Mutating a minibinder against a type I restriction enzyme R protein domain

The starting design is an 88-residue helical minibinder that lays its first helix across a helix and neighboring strands of its target, a type I restriction enzyme R protein N-terminal domain-containing protein from Sphingobacteriaceae. All structures and binding outcomes here are computed, not measured.

Target sequence: MSLLQPLNLPPYPFRITDDKGQLFVFDEIRKKQIMLTPEEWVRQHFVQYLIKQKNYPRSLIKLEGGLKLHGTARRSDIVVHNSAGEKIMLIECKAPYVPVDQKVFDQAARYNMVHRVPLLAVSNGLVHHCCKIDFEKSDYIFLKELPDYKQLKTLNKGQ

Starting binder: SKKKEDALLFRILSRYALIQLYKRKQAAGKPVTDEELAAAYELFKGFFVEFFPGALTEEELRALFADEAANMRAKVESGEDVYAPRRR

This is the structural model for those sequences.
Amino acid sequence: MSLLQPLNLPPYPFRITDDKGQLFVFDEIRKKQIMLTPEEWVRQHFVQYLIKQKNYPRSLIKLEGGLKLHGTARRSDIVVHNSAGEKIMLIECKAPYVPVDQKVFDQAARYNMVHRVPLLAVSNGLVHHCCKIDFEKSDYIFLKELPDYKQLKTLNKGQ
Amino acid sequence: SKKKEDALLFRILSRYALIQLYKRKQAAGKPVTDEELAAAYELFKGFFVEFFPGALTEEELRALFADEAANMRAKVESGEDVYAPRRR
């Protein structure tokens, strides 16, 4: 199993350690060593992509634990906030071997509707989808690529 | 309104399904047929109704999907990218 497989995201210099055959990565957001899994590999890349390529402020990015939806726990969301502390983007990360099929997208979108987050992204590190949702106008736009931080601020001014 | 949000969710999920169908057919150099759209509707409706029983009537689901499908067909026939914003 190649936990360090290339993704459709830029490579980043992670701090990876080996403890008794288990790989760990330093998570700069949570400020601790975490167990490296295929899904965590995607999530850590996506966080760096937001910061380094899309210029998202590190302080506005949170890695939240699972939420319950009909009694099931959800893990591994990346949540971006605005300066007022409101959630403005939710990013659902999956392991690269998990296809982002209709069921995966449906579950992410359903979760997003509960929290009314205006931007939803879903990624397995190889395929990325991003959707902007205008709850007031009951409208949506699928975006070709993730907005950078300047674009993100502009997209949310009409909300 | 819960009904407006359920309809919005159904439209978003329909658009995602249509994007995937059109991309697959474009990669094969083939058009999307009416039969394929009808089959996609039945399969996708099944997924939606399982999670949201009674949220929308059959008539409402069919109308929402038909609108999304017609919009996507028009977009593709004009040469637009499947990710281009929804035509008004």
């Amino acid at each position: 199993m190649s936990l360090l497989q290339p993704l459709n995201l830029p490579p980043y210099p992670f701090r990876i350690t080996d403890d008794k055959g288990q790989l760990f990565v330093f998570d700069e957001i949570r400020k601790k060593q975490i167990m490296l899994t295929p899904e965590e590999w995607v999530r850590q890349h996506f966080v760096q992509y937001l910061i380094k390529q899309k210029n998202y402020p590190r302080s506005l990015i949170k890695l939240e634990g699972g939420l319950k939806l009909h009694g099931t726990a959800r893990r591994s969301d990346i949540v971006v906030h605005n300066s007022a502390g409101e959630k403005i983007m939710l990013i659902e990360c999956k392991a690269p071997y998990v296809p982002v099929d209709q069921k995966v997208f449906d579950q992410a979108a359903r979760y997003n509707m509960v929290h009314r987050v205006p931007l939803l992204a879903v990624s397995n590190g190889l395929v990325h989808h991003c959707c902007k949702i205008d709850f007031e106008k009951s409208d949506y736009i699928f975006l070709k690529e993730l907005p950078d931080y300047k674009q993100l601020k502009t997209l949310n001014k009409g909300q | 309104s819960k009904k407006k949000e359920d309809a919005l969710l159904f439209r978003i999920l329909s658009r995602y399904a249509l994007i995937q169908l059109y991309k697959r057919k474009q990669a094969a150099g083939k058009p999307v047929t009416d039969e394929e759209l009808a089959a996609a509707y039945e399969l996708f409706k099944g997924f939606f109704v399982e999670f949201f029983p009674g949220a929308l009537t059959e008539e409402e689901l069919r109308a929402l999907f038909a609108d999304e499908a017609a919009n996507m067909r028009a977009k593709v026939e004009s040469g637009e990218d499947v990710y281009a914003p929804r035509r008004r």

Residues numbered 100 or above belong to the target, and all others named here to the binder. Along the first helix, L8, L9, I12, L13 and Y16 cover a largely hydrophobic surface that includes F105, A109, M113, I133 and F142. Beside them, E5, R11 and R15 make polar contacts with R116, D139 and Y140, respectively. The binder's other helices and loops touch the margins.

1. The mutation L9->I alters a leucine that rests against target A109 and M113. The predicted verdict is detrimental relative to the start. Isoleucine keeps M113 but loses A109, while L8 picks up F135. Branching nearer the backbone probably gives a poorer fit to the target helix.

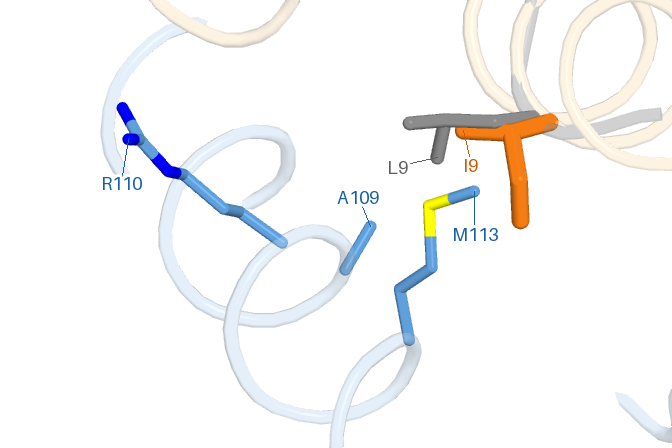
L9->I beside target A109, R110 and M113, with the old side chain gray, the new one orange and target residues blue. Dashes in these pictures mark polar contacts in a single prediction; the text goes by what most predictions agree on, which may be fewer bonds.

2. L9->P replaces the same leucine, with its contacts to A109 and M113, by proline. The computed binding verdict is strongly unfavorable. The binder can no longer be placed reliably. Proline lacks a backbone amide hydrogen and likely distorts the main binding helix.

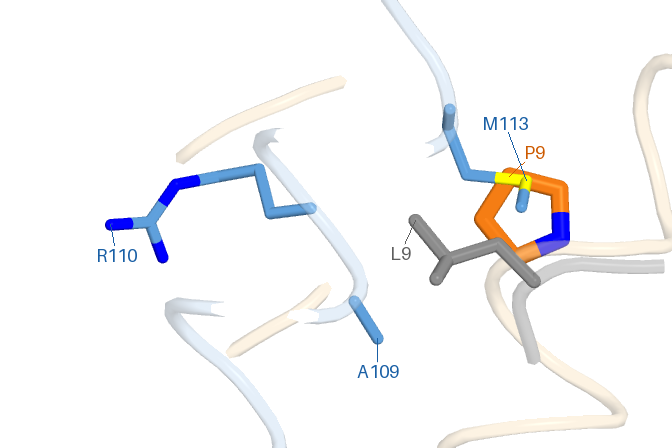
L9->P beside target A109, R110 and M113.

3. L8->R changes a leucine lying among target M113, I133, S138 and D139. This mutation is predicted to disfavor binding heavily, and no dependable complex emerges. Although D139 is acidic, the site probably cannot accommodate a long, charged side chain beside its nonpolar residues.

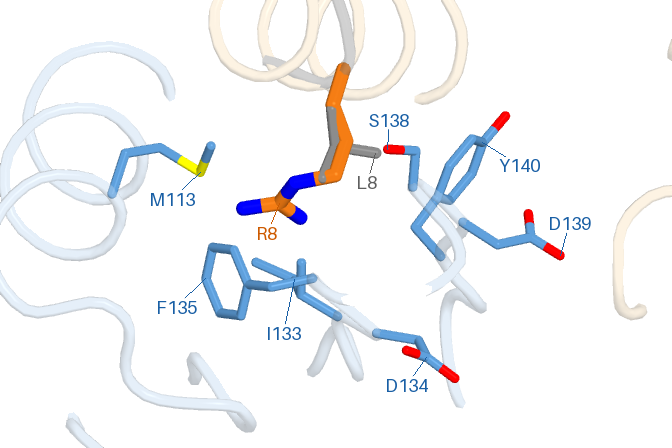
L8->R, overlaid on the earlier pose, near target M113, I133, S138 and D139.

4. In E5->Y/L13->F, the original glutamate forms a salt bridge with target R116, while the leucine touches F105 and D106 and has a backbone hydrogen bond to Q102. The binder is expected to show a large loss in affinity relative to the running best. Its placement becomes uncertain. Either the missing charge or crowding by the rings could be responsible.

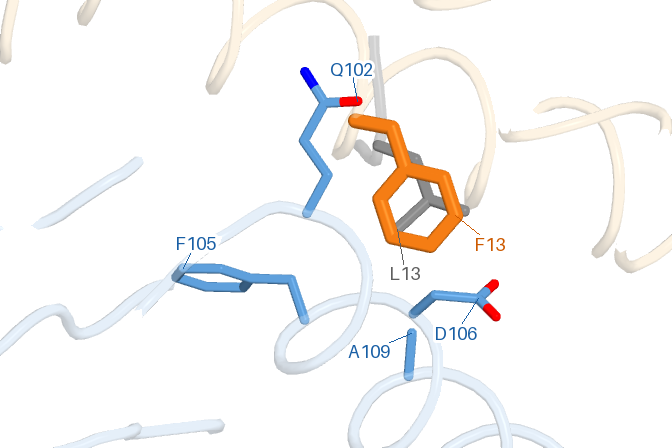
L13->F near target Q102, F105, D106 and A109.

5. R11->I/F47->D replaces an arginine that pairs with target D139, hydrogen bonds to the S138 backbone and leans on Y140, along with a second-helix phenylalanine that grazes Q102 and D106. Here the pair sharply lowers predicted binding, leaving no trustworthy bound arrangement. Isoleucine cannot supply arginine's polar bonds, and aspartate may repel D106, but the two effects cannot be separated.

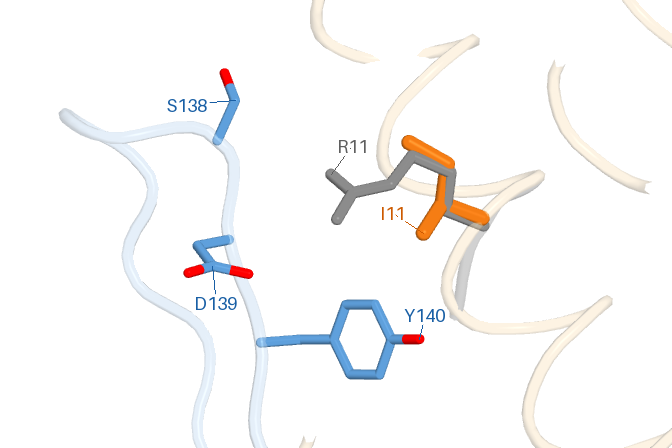
R11->I, overlaid on the earlier pose, near target S138, D139 and Y140.

6. L8->Y puts an aromatic ring where leucine meets target M113, I133, S138 and D139. With this mutation, the modelled verdict is severe impairment. No convincing binding geometry results. Tyrosine is plausibly too bulky for the space, or its hydroxyl too polar.

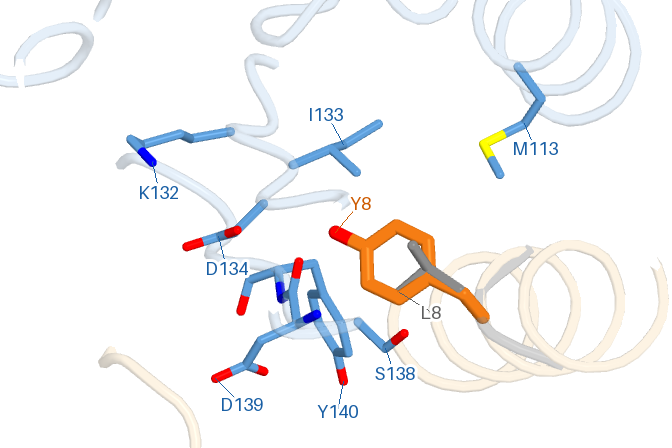
L8->Y, overlaid on the earlier pose, near target M113, I133, S138 and D139.

7. E5->D/L13->M shortens the acid paired with target R116 and swaps the leucine on F105 and D106 for an unbranched side chain. The predicted verdict is beneficial, and this variant becomes the running best. D5 keeps the salt bridge and adds contact with M113. M13 retains D106 and the backbone bond to Q102 but leaves F105, while L8 gains F135. Preserving charge and nonpolar character may let the helix settle more snugly, though neither mutation can be credited alone.

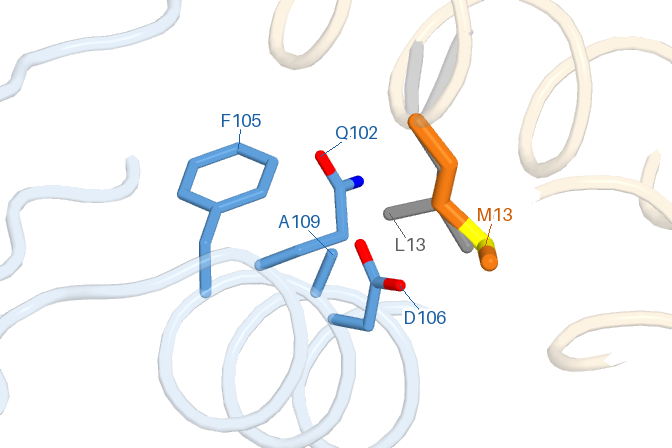
L13->M near target Q102, F105, D106 and A109.

8. Y16->T replaces a tyrosine that nestles against target Q102, F105, H129 and F142 and hydrogen bonds to H129 and the V100 backbone. Against the new running best, the computed verdict is strongly unfavorable. The bound position is unresolved. Threonine is probably too short to fill the space among the target's rings.

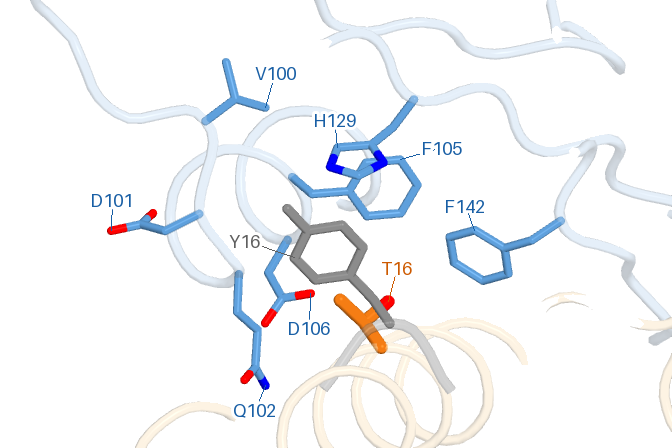
Y16->T among target V100, Q102, F105, H129 and F142.

9. L8->Q alters the leucine that now contacts target F135, S138 and D139. The mutation is predicted to disfavor binding greatly, and the binder finds no well-defined seat. Glutamine is close to leucine in size, which suggests that this position needs hydrophobicity as well as fit.

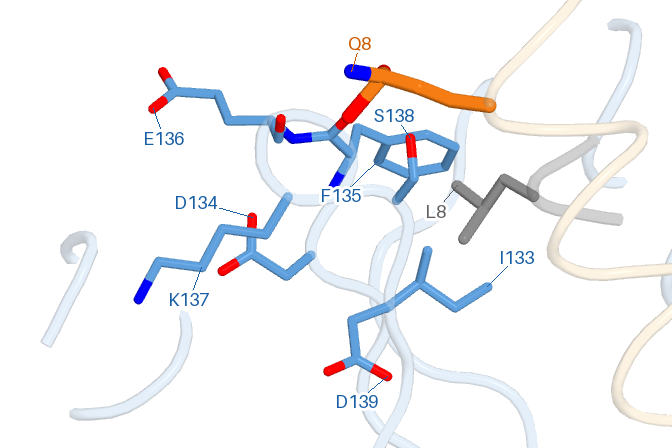
L8->Q near target I133, F135, S138 and D139.

10. R15->Q/Y16->E changes an arginine that lies on target Y140 and F142 and hydrogen bonds to Y140, together with the tyrosine amid F105, H129 and F142. The expected result is a large loss in affinity relative to the running best. Q15 keeps its packing but loses the hydrogen bond. E16 still bonds to H129 but gives up V100 and Q102, although A17 gains a backbone bond to Q102. Placing a carboxylate among aromatic rings is likely costly, and the change at 15 may also contribute.

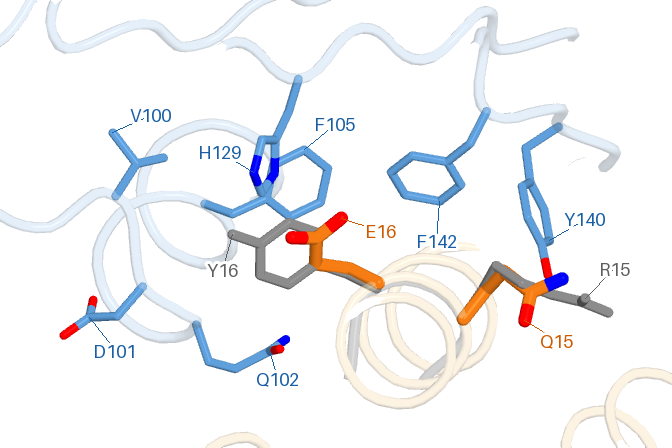
R15->Q/Y16->E near target Q102, F105, H129, Y140 and F142.

11. Y16->F/E68->F removes the hydroxyl that bonds to target V100 and H129, and replaces a third-helix glutamate that hydrogen bonds to Y140. Here the mutations lower predicted binding. F16 keeps the ring's packing and adds D101, but F68 only brushes Y140. R15 also loses its bond to Y140, while D81 gains packing against K144. The loss of polar partners around Y140 is a plausible cause.

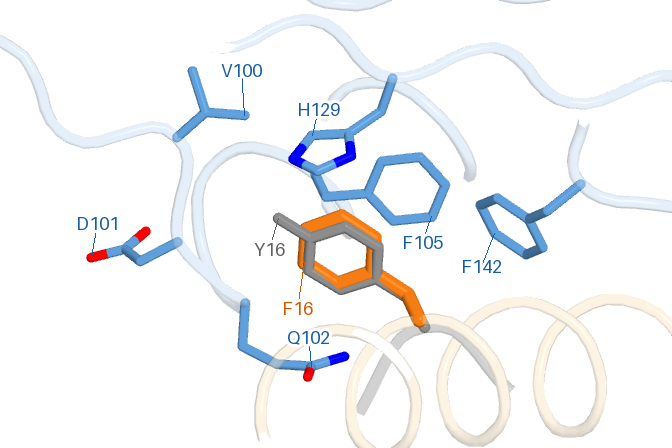
Y16->F among target V100, D101, Q102, F105, H129 and F142.

12. Y16->F/F47->N removes the same hydroxyl and replaces the phenylalanine now resting on target Q102 and K103. With this pair, the modelled verdict is improvement, and both mutations join the running best. F16 packs as in variant 11, N47 makes only glancing contact with Q102 and D106, and A17 gains a backbone bond to Q102. The hydroxyl thus appears dispensable. The contrast with variant 11 points to the partner mutations, without showing that F16 helps by itself.

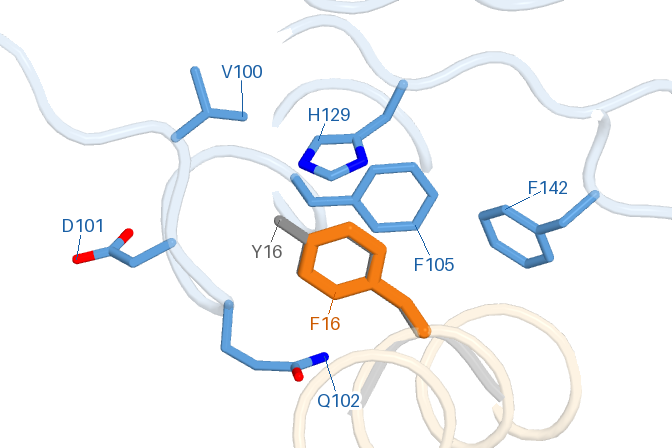
Y16->F beside target V100, D101, Q102, F105, H129 and F142.

13. I12->T/F16->T changes an isoleucine contacting target F105, I133, Y140 and F142, and the ring one turn along that shares F105 and F142. The predicted verdict is highly detrimental, with no reliable placement of the binder. Two small, polar side chains probably leave the hydrophobic center poorly covered. Threonine at 16 is already damaging in variant 8, so the separate cost of T12 is unknown.

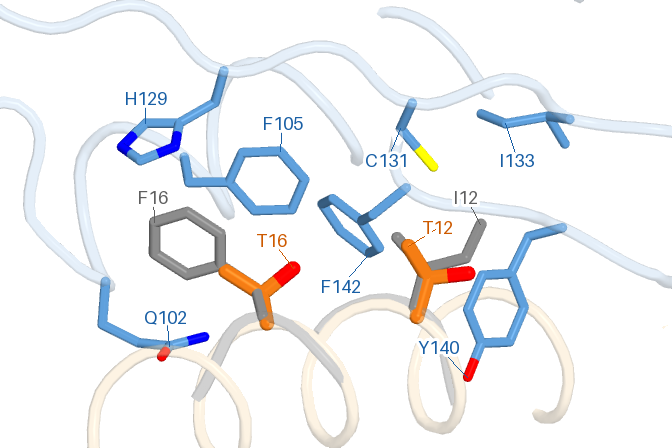
I12->T/F16->T, overlaid on the earlier pose, near target F105, H129, I133, Y140 and F142.

14. F52->Y adds a hydroxyl to a binder loop residue lying against target R110. The computed binding verdict is favorable, and the mutation is carried forward. Y52 still rests on R110, while L9 loses a contact with that arginine. No new hydrogen bond appears, and the contacts do not explain the gain.

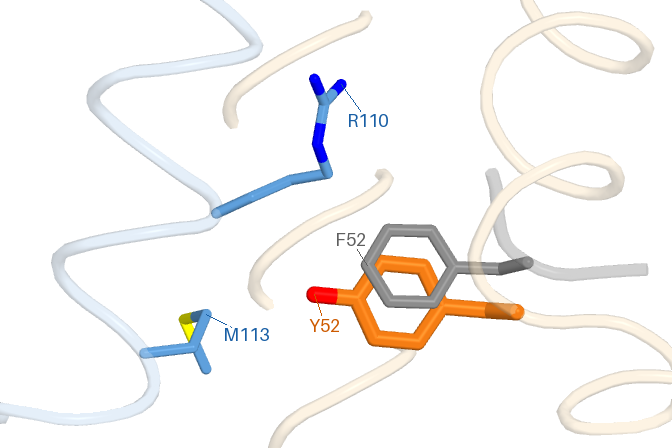
F52->Y beside target R110 and M113.

15. F16->M substitutes a flexible chain for the ring touching target D101, Q102, F105, H129 and F142. The mutation is predicted to disfavor binding. M16 keeps all these partners except D101, while L9 regains R110 and R88 forms a salt bridge with D139. Methionine's nonpolar character may explain why the loss is milder than with threonine, but a flat ring seems to fill the site better.

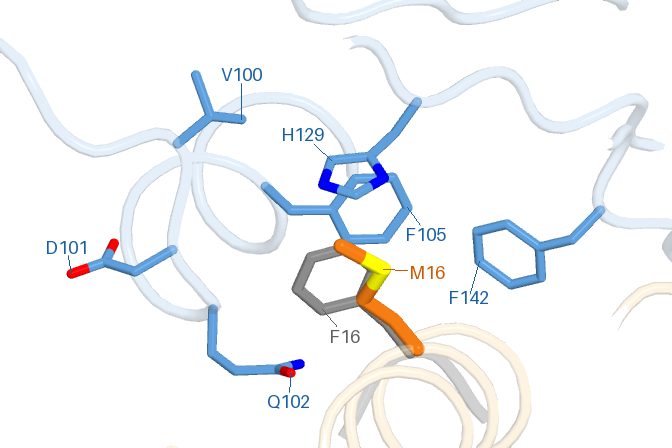
F16->M among target D101, Q102, F105, H129 and F142.

The best design overall is variant 14, which carries E5->D/L13->M/Y16->F/F47->N/F52->Y. It is predicted to bind far better than the start, and its interface is modelled with confidence.

Final binder: SKKKDDALLFRIMSRFALIQLYKRKQAAGKPVTDEELAAAYELFKGNFVEFYPGALTEEELRALFADEAANMRAKVESGEDVYAPRRR

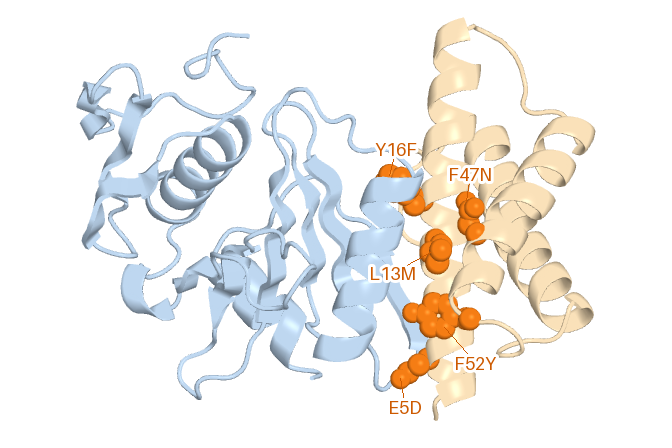
The final complex, with the target pale blue, the binder pale orange and side chains that differ from the start as orange spheres.

Against this target, the predictions favor an unbroken first helix with a closely fitted hydrophobic face: leucine at binder positions 8 and 9, and an aromatic ring at 16 among target F105, H129 and F142. The favored designs also retain I12 at the center and a polar border, with an acid at 5 for R116, R11 for S138 and D139, and R15 and E68 for Y140, although these positions are varied only in pairs. D5 with M13, F16 with N47, and tyrosine at 52 each improve predicted binding. The predictions argue against proline or isoleucine at 9, charged, polar or bulky residues at 8, small or acidic residues at 16, and combinations that strip away the border's hydrogen bonds and salt bridges.